# Designing a minibinder for a YwqK family antitoxin

The target is a toxin-antitoxin system YwqK family antitoxin from Aureivirga, or possibly one domain of it.

Target sequence: MKKVLFTISVLIGLGLSAQTKEPTYEKNEDLVKVTYYHDNGEVREQGFFKDKRLHGTWVKYNSNGEKVTLGNYYNGKKVGKWLFWQDDVLKEVNYDNNQVASVSKWKEASKVAYK

Starting binder sequence: SRRRVRYFLFIYYYIEQGQQADGEAKKMYLKEAENLVEQFEKKIDEGKIKSDEEVQKIIKKFKELIKKAQ

Folding the sequences together gives this model.
């Protein structure tokens, strides 16, 4: 299996400060793993493509390296449980073929009343 | 409580994915779960996250689940 890793930083960074790291790609069998980076060089988003469609687990990170989104795609569509974390609120969304099936919200324990 | 809940839910997510997956995908999910447990323990050791007896029981349970899913 060939790696589909091609650094474009040389091409894009010519004459301009390379202020962002280019995405990296790693091919493994029928999956292509992609990594996107924040301007500070830390990982911003990582996931897989299968047959040029979003597939498998996708994760987003804030600029401090903390995971803030986690979920799965199948054939380009969101499926199953997704976790979103923003402003100390964790949201759990269950998808059925890109459609929201349910939503649960979590706050830090000290600020959330159980219902 | 803030970052602890996030750690618990994200770790458990990867464990569940690893339990359902096979082959390379299973390895990837379980490795991610292990990485998050290590990060969580490191934050506790650094005093950035409060730990008590329940947190330690949960960490132990996560490690057991990861091992069992291998």
């Amino acid at each position: 299996m060939k790696k589909v890793l091609f650094t474009i930083s040389v091409l894009i960074g010519l004459g301009l400060s390379a202020q962002t790291k280019e995405p990296t790609y790693e091919k493994n069998e029928d999956l292509v793993k992609v990594t996107y980076y924040h301007d500070n060089g830390e990982v911003r988003e990582q996931g897989f493509f299968k047959d040029k469609r979003l597939h498998g687990t996708w994760v987003k990170y804030n600029s401090n390296g903390e995971k803030v989104t986690l979920g799965n795609y199948y054939n380009g569509k969101k499926v199953g449980k997704w976790l979103f974390w923003q402003d100390d609120v964790l949201k759990e969304v269950n998808y059925d073929n890109n459609q929201v099936a349910s939503v649960s919200k979590w706050k830090e324990a000290s600020k959330v009343a159980y219902k | 409580s803030r970052r602890r809940v996030r750690y618990f839910l994200f770790i458990y997510y990867y464990i569940e994915q690893g339990q359902q997956a096979d082959g390379e995908a299973k390895k990837m999910y379980l490795k991610e779960a292990e990485n998050l447990v290590e990060q969580f323990e490191k934050k506790i050791d650094e005093g950035k996250i409060k730990s008590d007896e329940e947190v330690q029981k949960i960490i132990k349970k996560f490690k057991e689940l990861i091992k069992k899913a291998q």

Every structure here is computed, and every binding outcome is inferred from those models rather than measured.

## Helices 1 and 2 against the target's strands

If we put leucine in place of the binder's Tyr13, does predicted binding go down?

Yes, it drops, and the starting design remains the baseline. Tyr13, in helix 1, rests against the target's Leu70, Gly71, Lys81 and Leu83, and hydrogen-bonds to Asn72 and the backbone of Lys81. With leucine, the model cannot place the binder reliably. A shorter side chain with no ring or hydrogen-bonding group probably cannot cover this patch.

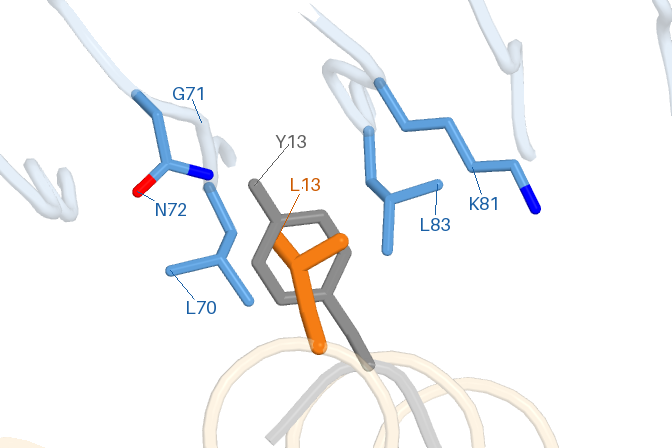
Leucine (orange) in place of the binder's Tyr13 (gray), with the target's Leu70, Gly71, Asn72, Lys81 and Leu83 in blue. In every panel, a dashed line is a polar contact in that particular model; the text follows the consensus of the predictions, so the two can differ.

With tryptophan in place of the binder's Tyr13, would the design lose grip on the target?

No, its predicted grip tightens greatly, and this becomes the baseline. Tryptophan gives up the hydrogen bonds to the target's Asn72 but keeps the one to the Lys81 backbone. It covers everything tyrosine does and also lies against Thr57 and Asn72. Glycine has no side chain, so Gly71 likely leaves room for a broad, flat ring, which would also explain the leucine result.

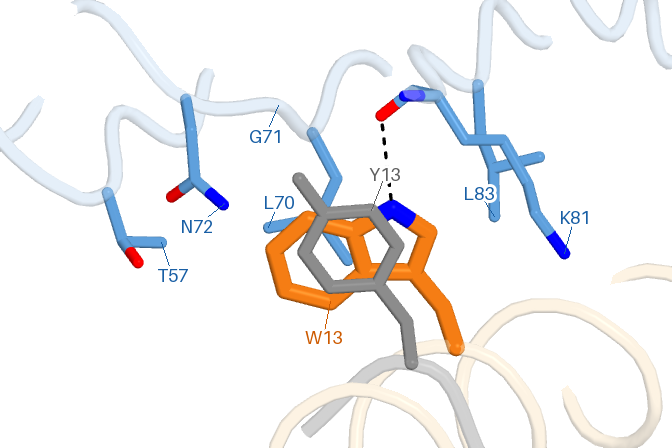
Tryptophan in place of the binder's Tyr13, with the target's Thr57, Leu70, Gly71, Asn72, Lys81 and Leu83.

Does tryptophan in place of the binder's Leu36 cost us anything in binding?

Yes, a great deal of predicted binding is lost, so the baseline stands. Leu36, in helix 2, leans on the target's Lys67, whose long carbon chain offers a small nonpolar surface. The variant has no dependable docked position. The bulky ring may crowd this spot or disturb the binder's own helix packing.

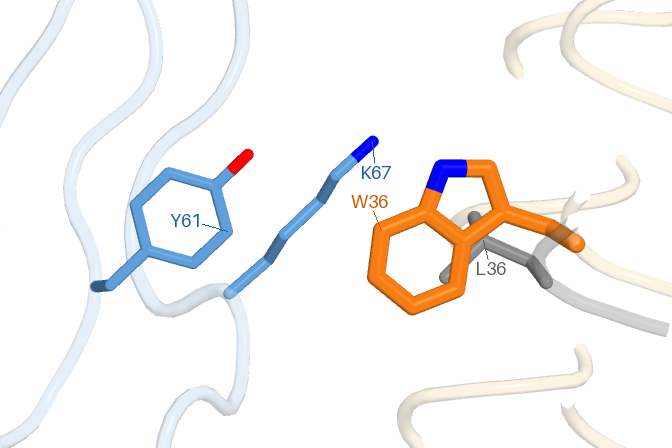
Tryptophan in place of the binder's Leu36, with the target's Tyr61 and Lys67.

What is the predicted effect of glutamate in place of the binder's Tyr14?

Decline, and a steep one, so the change is dropped. Tyr14, in helix 1, lies against the target's Lys67 and Leu70, and without it the model finds no convincing fit. Glutamate could in principle pair with the lysine, but it removes a ring and brings charge next to a leucine. Nonpolar cover seems to matter more here.

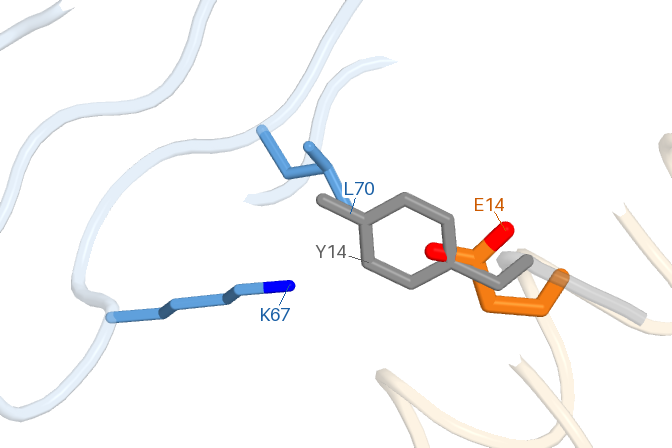
Glutamate in place of the binder's Tyr14, with the target's Lys67 and Leu70.

## The edges of the interface

Suppose we can afford only changes that improve binding. Does glutamine in place of the binder's Leu65 qualify?

It qualifies: predicted binding goes up, and the change joins the baseline. Neither residue at this helix 3 position makes lasting contact with the target, so the contacts do not explain the gain. An indirect effect on how helix 3 sits is one possibility.

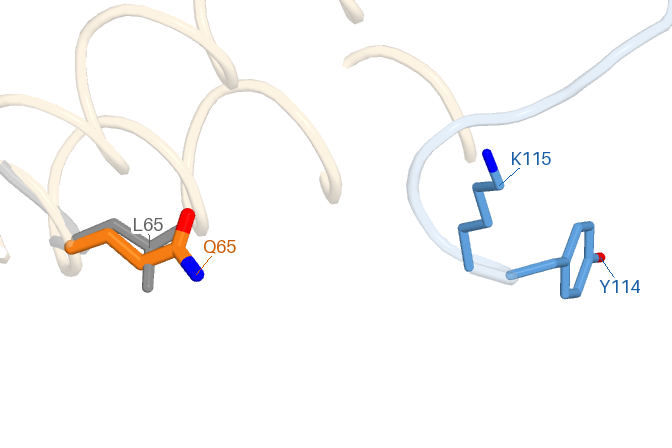
Glutamine in place of the binder's Leu65, with the target's Tyr114 and Lys115.

Does alanine in place of the binder's Leu36 leave binding intact?

No, it impairs predicted binding, and leucine stays. In this baseline Leu36 has no consistent contact with the target, nor does alanine. Nearby, though, the binder's Glu32 loses its packing and salt bridge with the target's Lys67, while the binder's Arg6 gains a salt bridge to the target's Glu66. Leucine may help hold helix 2 in position, with alanine too small for the job and tryptophan too large.

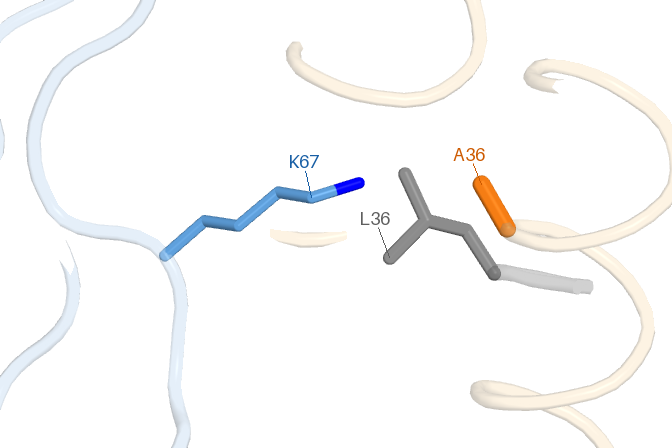
Alanine in place of the binder's Leu36, with the target's Lys67.

## The N-terminal end and the surface around the target's Trp85

If we introduce methionine in place of the binder's Leu9, does predicted binding fall?

No, it rises, and this step sets a new baseline. Leu9, in helix 1, sits among the target's Leu90, Trp106 and Val112. Methionine keeps these neighbors and reaches the target's Leu83 as well, while the binder's Val5 settles against the target's Trp85. A longer, more flexible nonpolar chain appears to fill this hydrophobic site better.

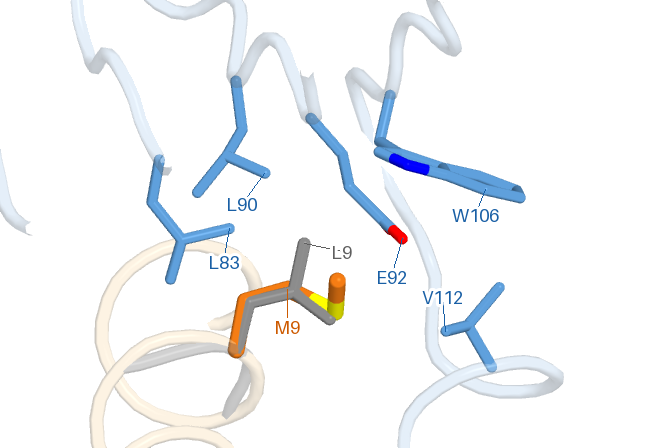
Methionine in place of the binder's Leu9, with the target's Leu83, Leu90, Glu92, Trp106 and Val112.

Would a variant with leucine in place of the binder's Val5 lose its hold?

No, its predicted hold stays about the same, and the baseline keeps valine. Both side chains, early in helix 1, touch the target's Trp85 and Trp106, with leucine trading Ala109 for Lys107. The binder's Phe10 gains the target's Trp85, but its Met9 slips off the target's Leu83 and Val112, and its Ile58 off the target's Ala113. The extra bulk seems only to redistribute the packing.

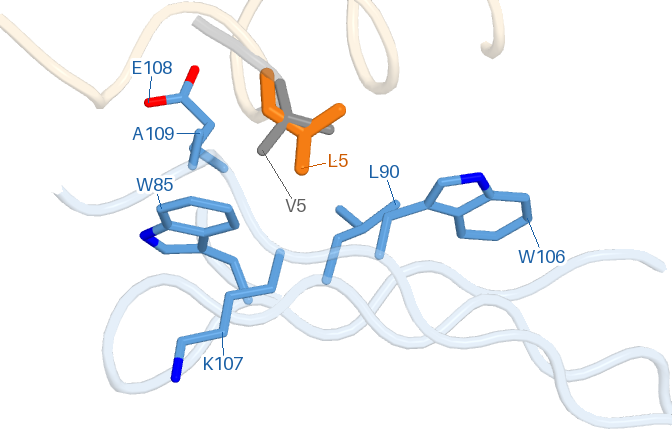
Leucine in place of the binder's Val5, with the target's Trp85, Leu90, Trp106, Lys107, Glu108 and Ala109.

Is there a binding cost to serine in place of the binder's Arg2?

No, predicted binding roughly holds, and the baseline is unchanged. Arg2, in the N-terminal loop, only grazes the target's Trp85, Asp88 and Lys107. Serine tucks against Asp88 and hydrogen-bonds to it, but the binder's Met9 and Ile58 lose touch with the target's Val112 and Ala113, respectively. The gain and losses may cancel.

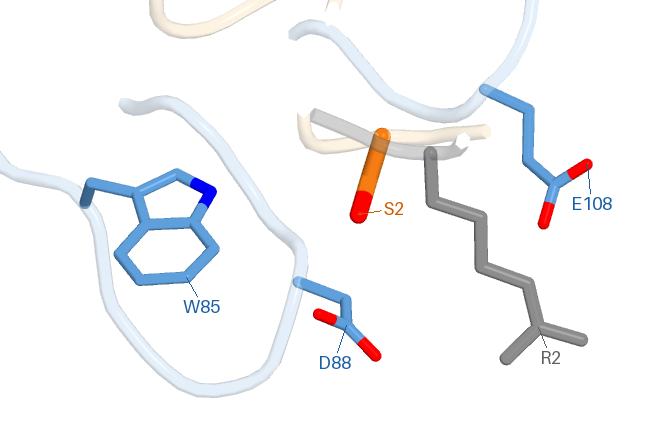
Serine in place of the binder's Arg2, with the target's Trp85, Asp88 and Glu108.

What verdict describes the predicted effect of phenylalanine in place of the binder's Arg6?

Negligible, so arginine stays. Arg6, in helix 1, lies along the target's Glu66 and Trp85 and hydrogen-bonds to the Lys67 backbone. Phenylalanine cannot make that bond but nestles against Lys67 and Trp85. The binder's Arg3 and Phe10 also pick up the target's Trp85, while Phe10 leaves the target's Val68. Ring packing apparently makes up for the polar contact.

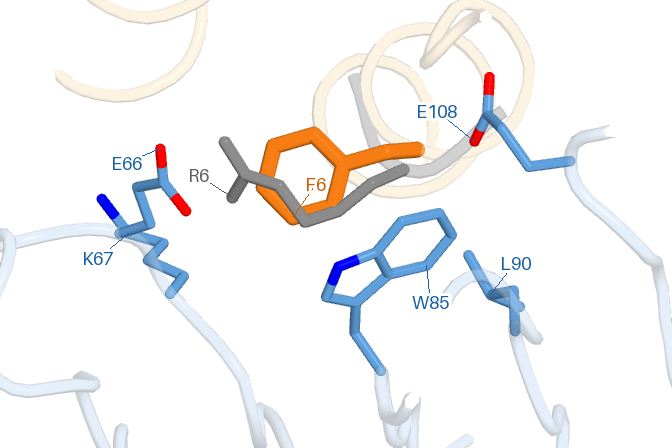
Phenylalanine in place of the binder's Arg6, with the target's Glu66, Lys67, Trp85, Leu90 and Glu108.

## The middle of helix 1 and its surroundings

Consider glutamine in place of the binder's Arg3, arginine in place of its Tyr12 and histidine in place of its Lys61. Does this set qualify as an improvement?

It does: predicted binding goes up, and all three enter the baseline. In helix 1, position 3 gives up a salt bridge with the target's Glu66 and now merely brushes Glu66 and Trp85. Tyr12 hardly reaches the target's Lys81, whereas arginine hydrogen-bonds to the target's Val112 backbone, although it brings a positive charge near Lys81. Position 61, in helix 3, has no stable contact before or after. The new bond may help, but no single change can be credited, since they arrive together.

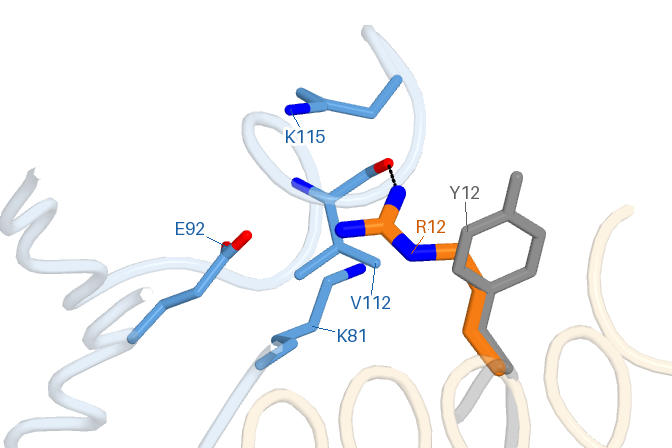
Arginine in place of the binder's Tyr12, with the target's Lys81, Glu92, Val112 and Lys115.

Does binding survive intact with valine in place of the binder's Phe10?

No, predicted binding is badly impaired, and the baseline stands. Phe10, in helix 1, spans the target's Lys67, Val68, Leu70, Leu83 and Leu90. Valine keeps Lys67 and Leu70 and touches Trp85, but misses the rest. The binder's Val5 also loses the target's Trp106, its Tyr14 comes off the target's Lys67, and its Glu32 no longer pairs with that lysine. New salt bridges link the binder's Arg2, Arg6 and Arg12 to the target's Asp88, Glu66 and Glu92, respectively, but they seem unable to replace a well-filled hydrophobic center.

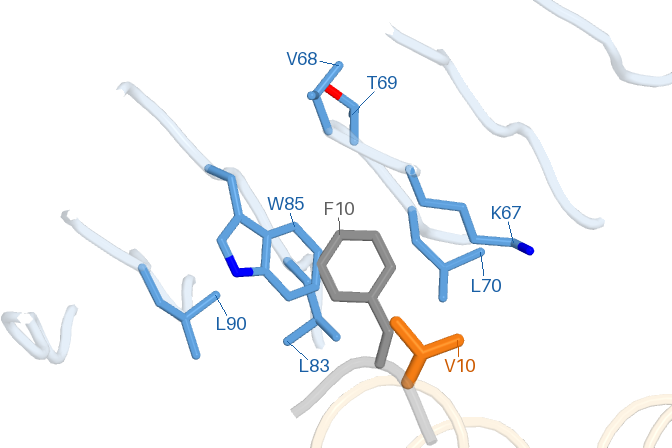
Valine in place of the binder's Phe10, with the target's Lys67, Val68, Thr69, Leu70, Leu83, Trp85 and Leu90.

If we try arginine in place of the binder's Glu16, does predicted binding go down?

No, it holds about steady, and the baseline keeps glutamate. Glu16, in helix 1, forms a salt bridge with the target's Lys81. Arginine turns this into a meeting of like charges, but hydrogen-bonds to the target's Lys115 backbone, while the binder's Arg12 pairs with the target's Glu92. Either these compensate or the original bridge contributes little.

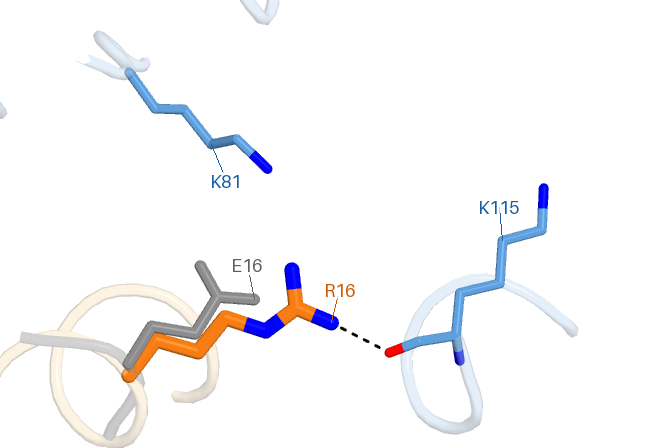
Arginine in place of the binder's Glu16, with the target's Lys81 and Lys115.

## The binder's loops and helix 2

With histidine in place of the binder's Ser1, would the grip loosen?

No, the predicted grip is much the same, and the change is not kept. Neither residue at the tip of the N-terminal loop engages the target steadily. Far along the chain, the binder's Phe62 gains contact with the target's Ala113, with no evident benefit.

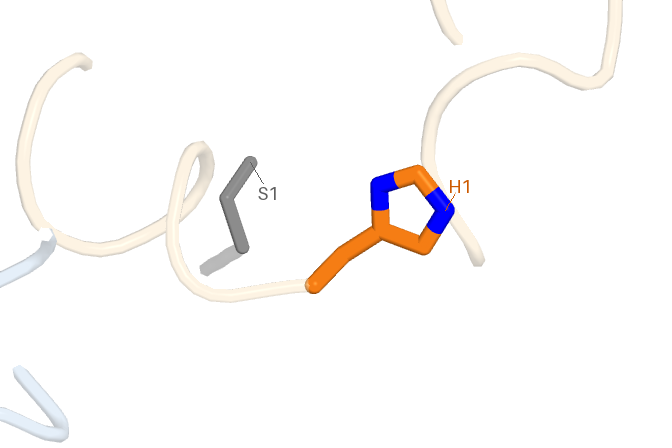
Histidine in place of the binder's Ser1, with the old binder laid onto the new pose and no target residue near enough to draw.

Do aspartate in place of the binder's Ser1, serine in place of its Arg2 and serine in place of its Lys50 together cost any binding?

No, predicted binding is about level, and the baseline stays. Loop positions 1 and 50 lack regular contact with the target either way. Where Arg2 only skims the surface, serine again hydrogen-bonds to the target's Asp88, and it rests against both Asp88 and Trp85. The binder's Glu54 adds a hydrogen bond to the target's Tyr114. Such peripheral bonds seem to count for little.

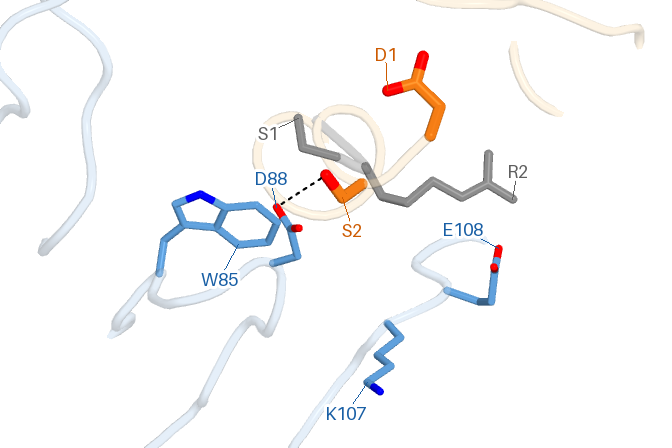
Aspartate in place of the binder's Ser1 and serine in place of its Arg2, with the target's Trp85, Asp88, Lys107 and Glu108.

How would one word sum up the predicted effect of lysine in place of the binder's Leu36?

Decline, by a wide margin, so leucine stays. In this baseline Leu36 rests on the target's Lys67, which the new lysine scarcely touches. The binder's Tyr14 switches from packing against that target lysine to hydrogen-bonding with it, and the binder's His61 meets the target's Tyr114. Charge repulsion may contribute, but tryptophan and alanine also fare worse, which suggests that this position needs a medium-sized nonpolar side chain.

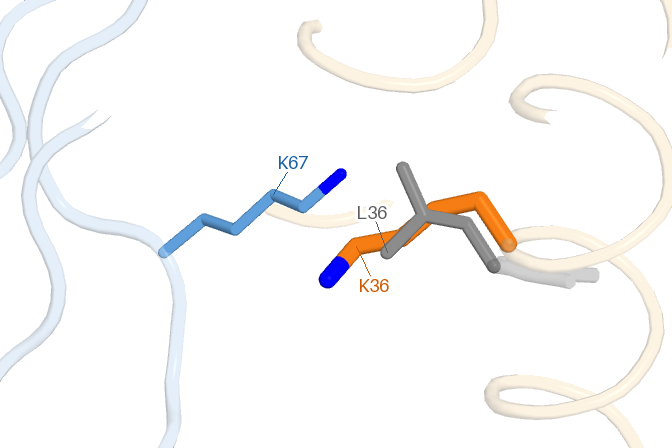
Lysine in place of the binder's Leu36, with the target's Lys67.

## What the target wants from a binder

The best design carries Gln3, Met9, Arg12, Trp13, His61 and Gln65. It is predicted to bind far better than the starting design, and its interface is modelled with confidence.

Final binder sequence: SRQRVRYFMFIRWYIEQGQQADGEAKKMYLKEAENLVEQFEKKIDEGKIKSDEEVQKIIKHFKEQIKKAQ

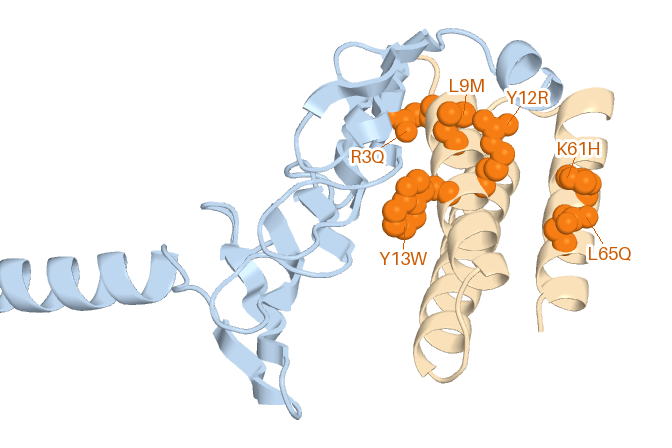
The whole final complex, with the target in pale blue, the binder in pale orange and the side chains that differ from the start as orange spheres.

The predictions favor a first helix that lays large nonpolar side chains across the target's strands. Binder position 13 does best with tryptophan, spread over the target's Leu70, Gly71 and Leu83 and bonded to the Lys81 backbone. Phenylalanine suits position 10, reaching from the target's Val68 to Leu90, and tyrosine suits position 14, against the target's Lys67 and Leu70. At position 9, flexible methionine fits among the target's Leu83, Leu90, Trp106 and Val112. In helix 2, leucine is preferred at position 36, beside the target's Lys67, which also pairs with the binder's Glu32.

The rim is more forgiving: the changes tried at binder positions 1, 2, 5, 6 and 16 barely move predicted binding. Glutamine at position 65 is favored without any clear contact, and Gln3, Arg12 and His61 are supported only as a set.

The predictions argue against trading the rings at binder positions 10 and 13 for smaller aliphatic side chains, putting a negative charge at 14, or making 36 much larger, much smaller or positively charged. In these models, extra salt bridges at the rim do not rescue lost packing at the center.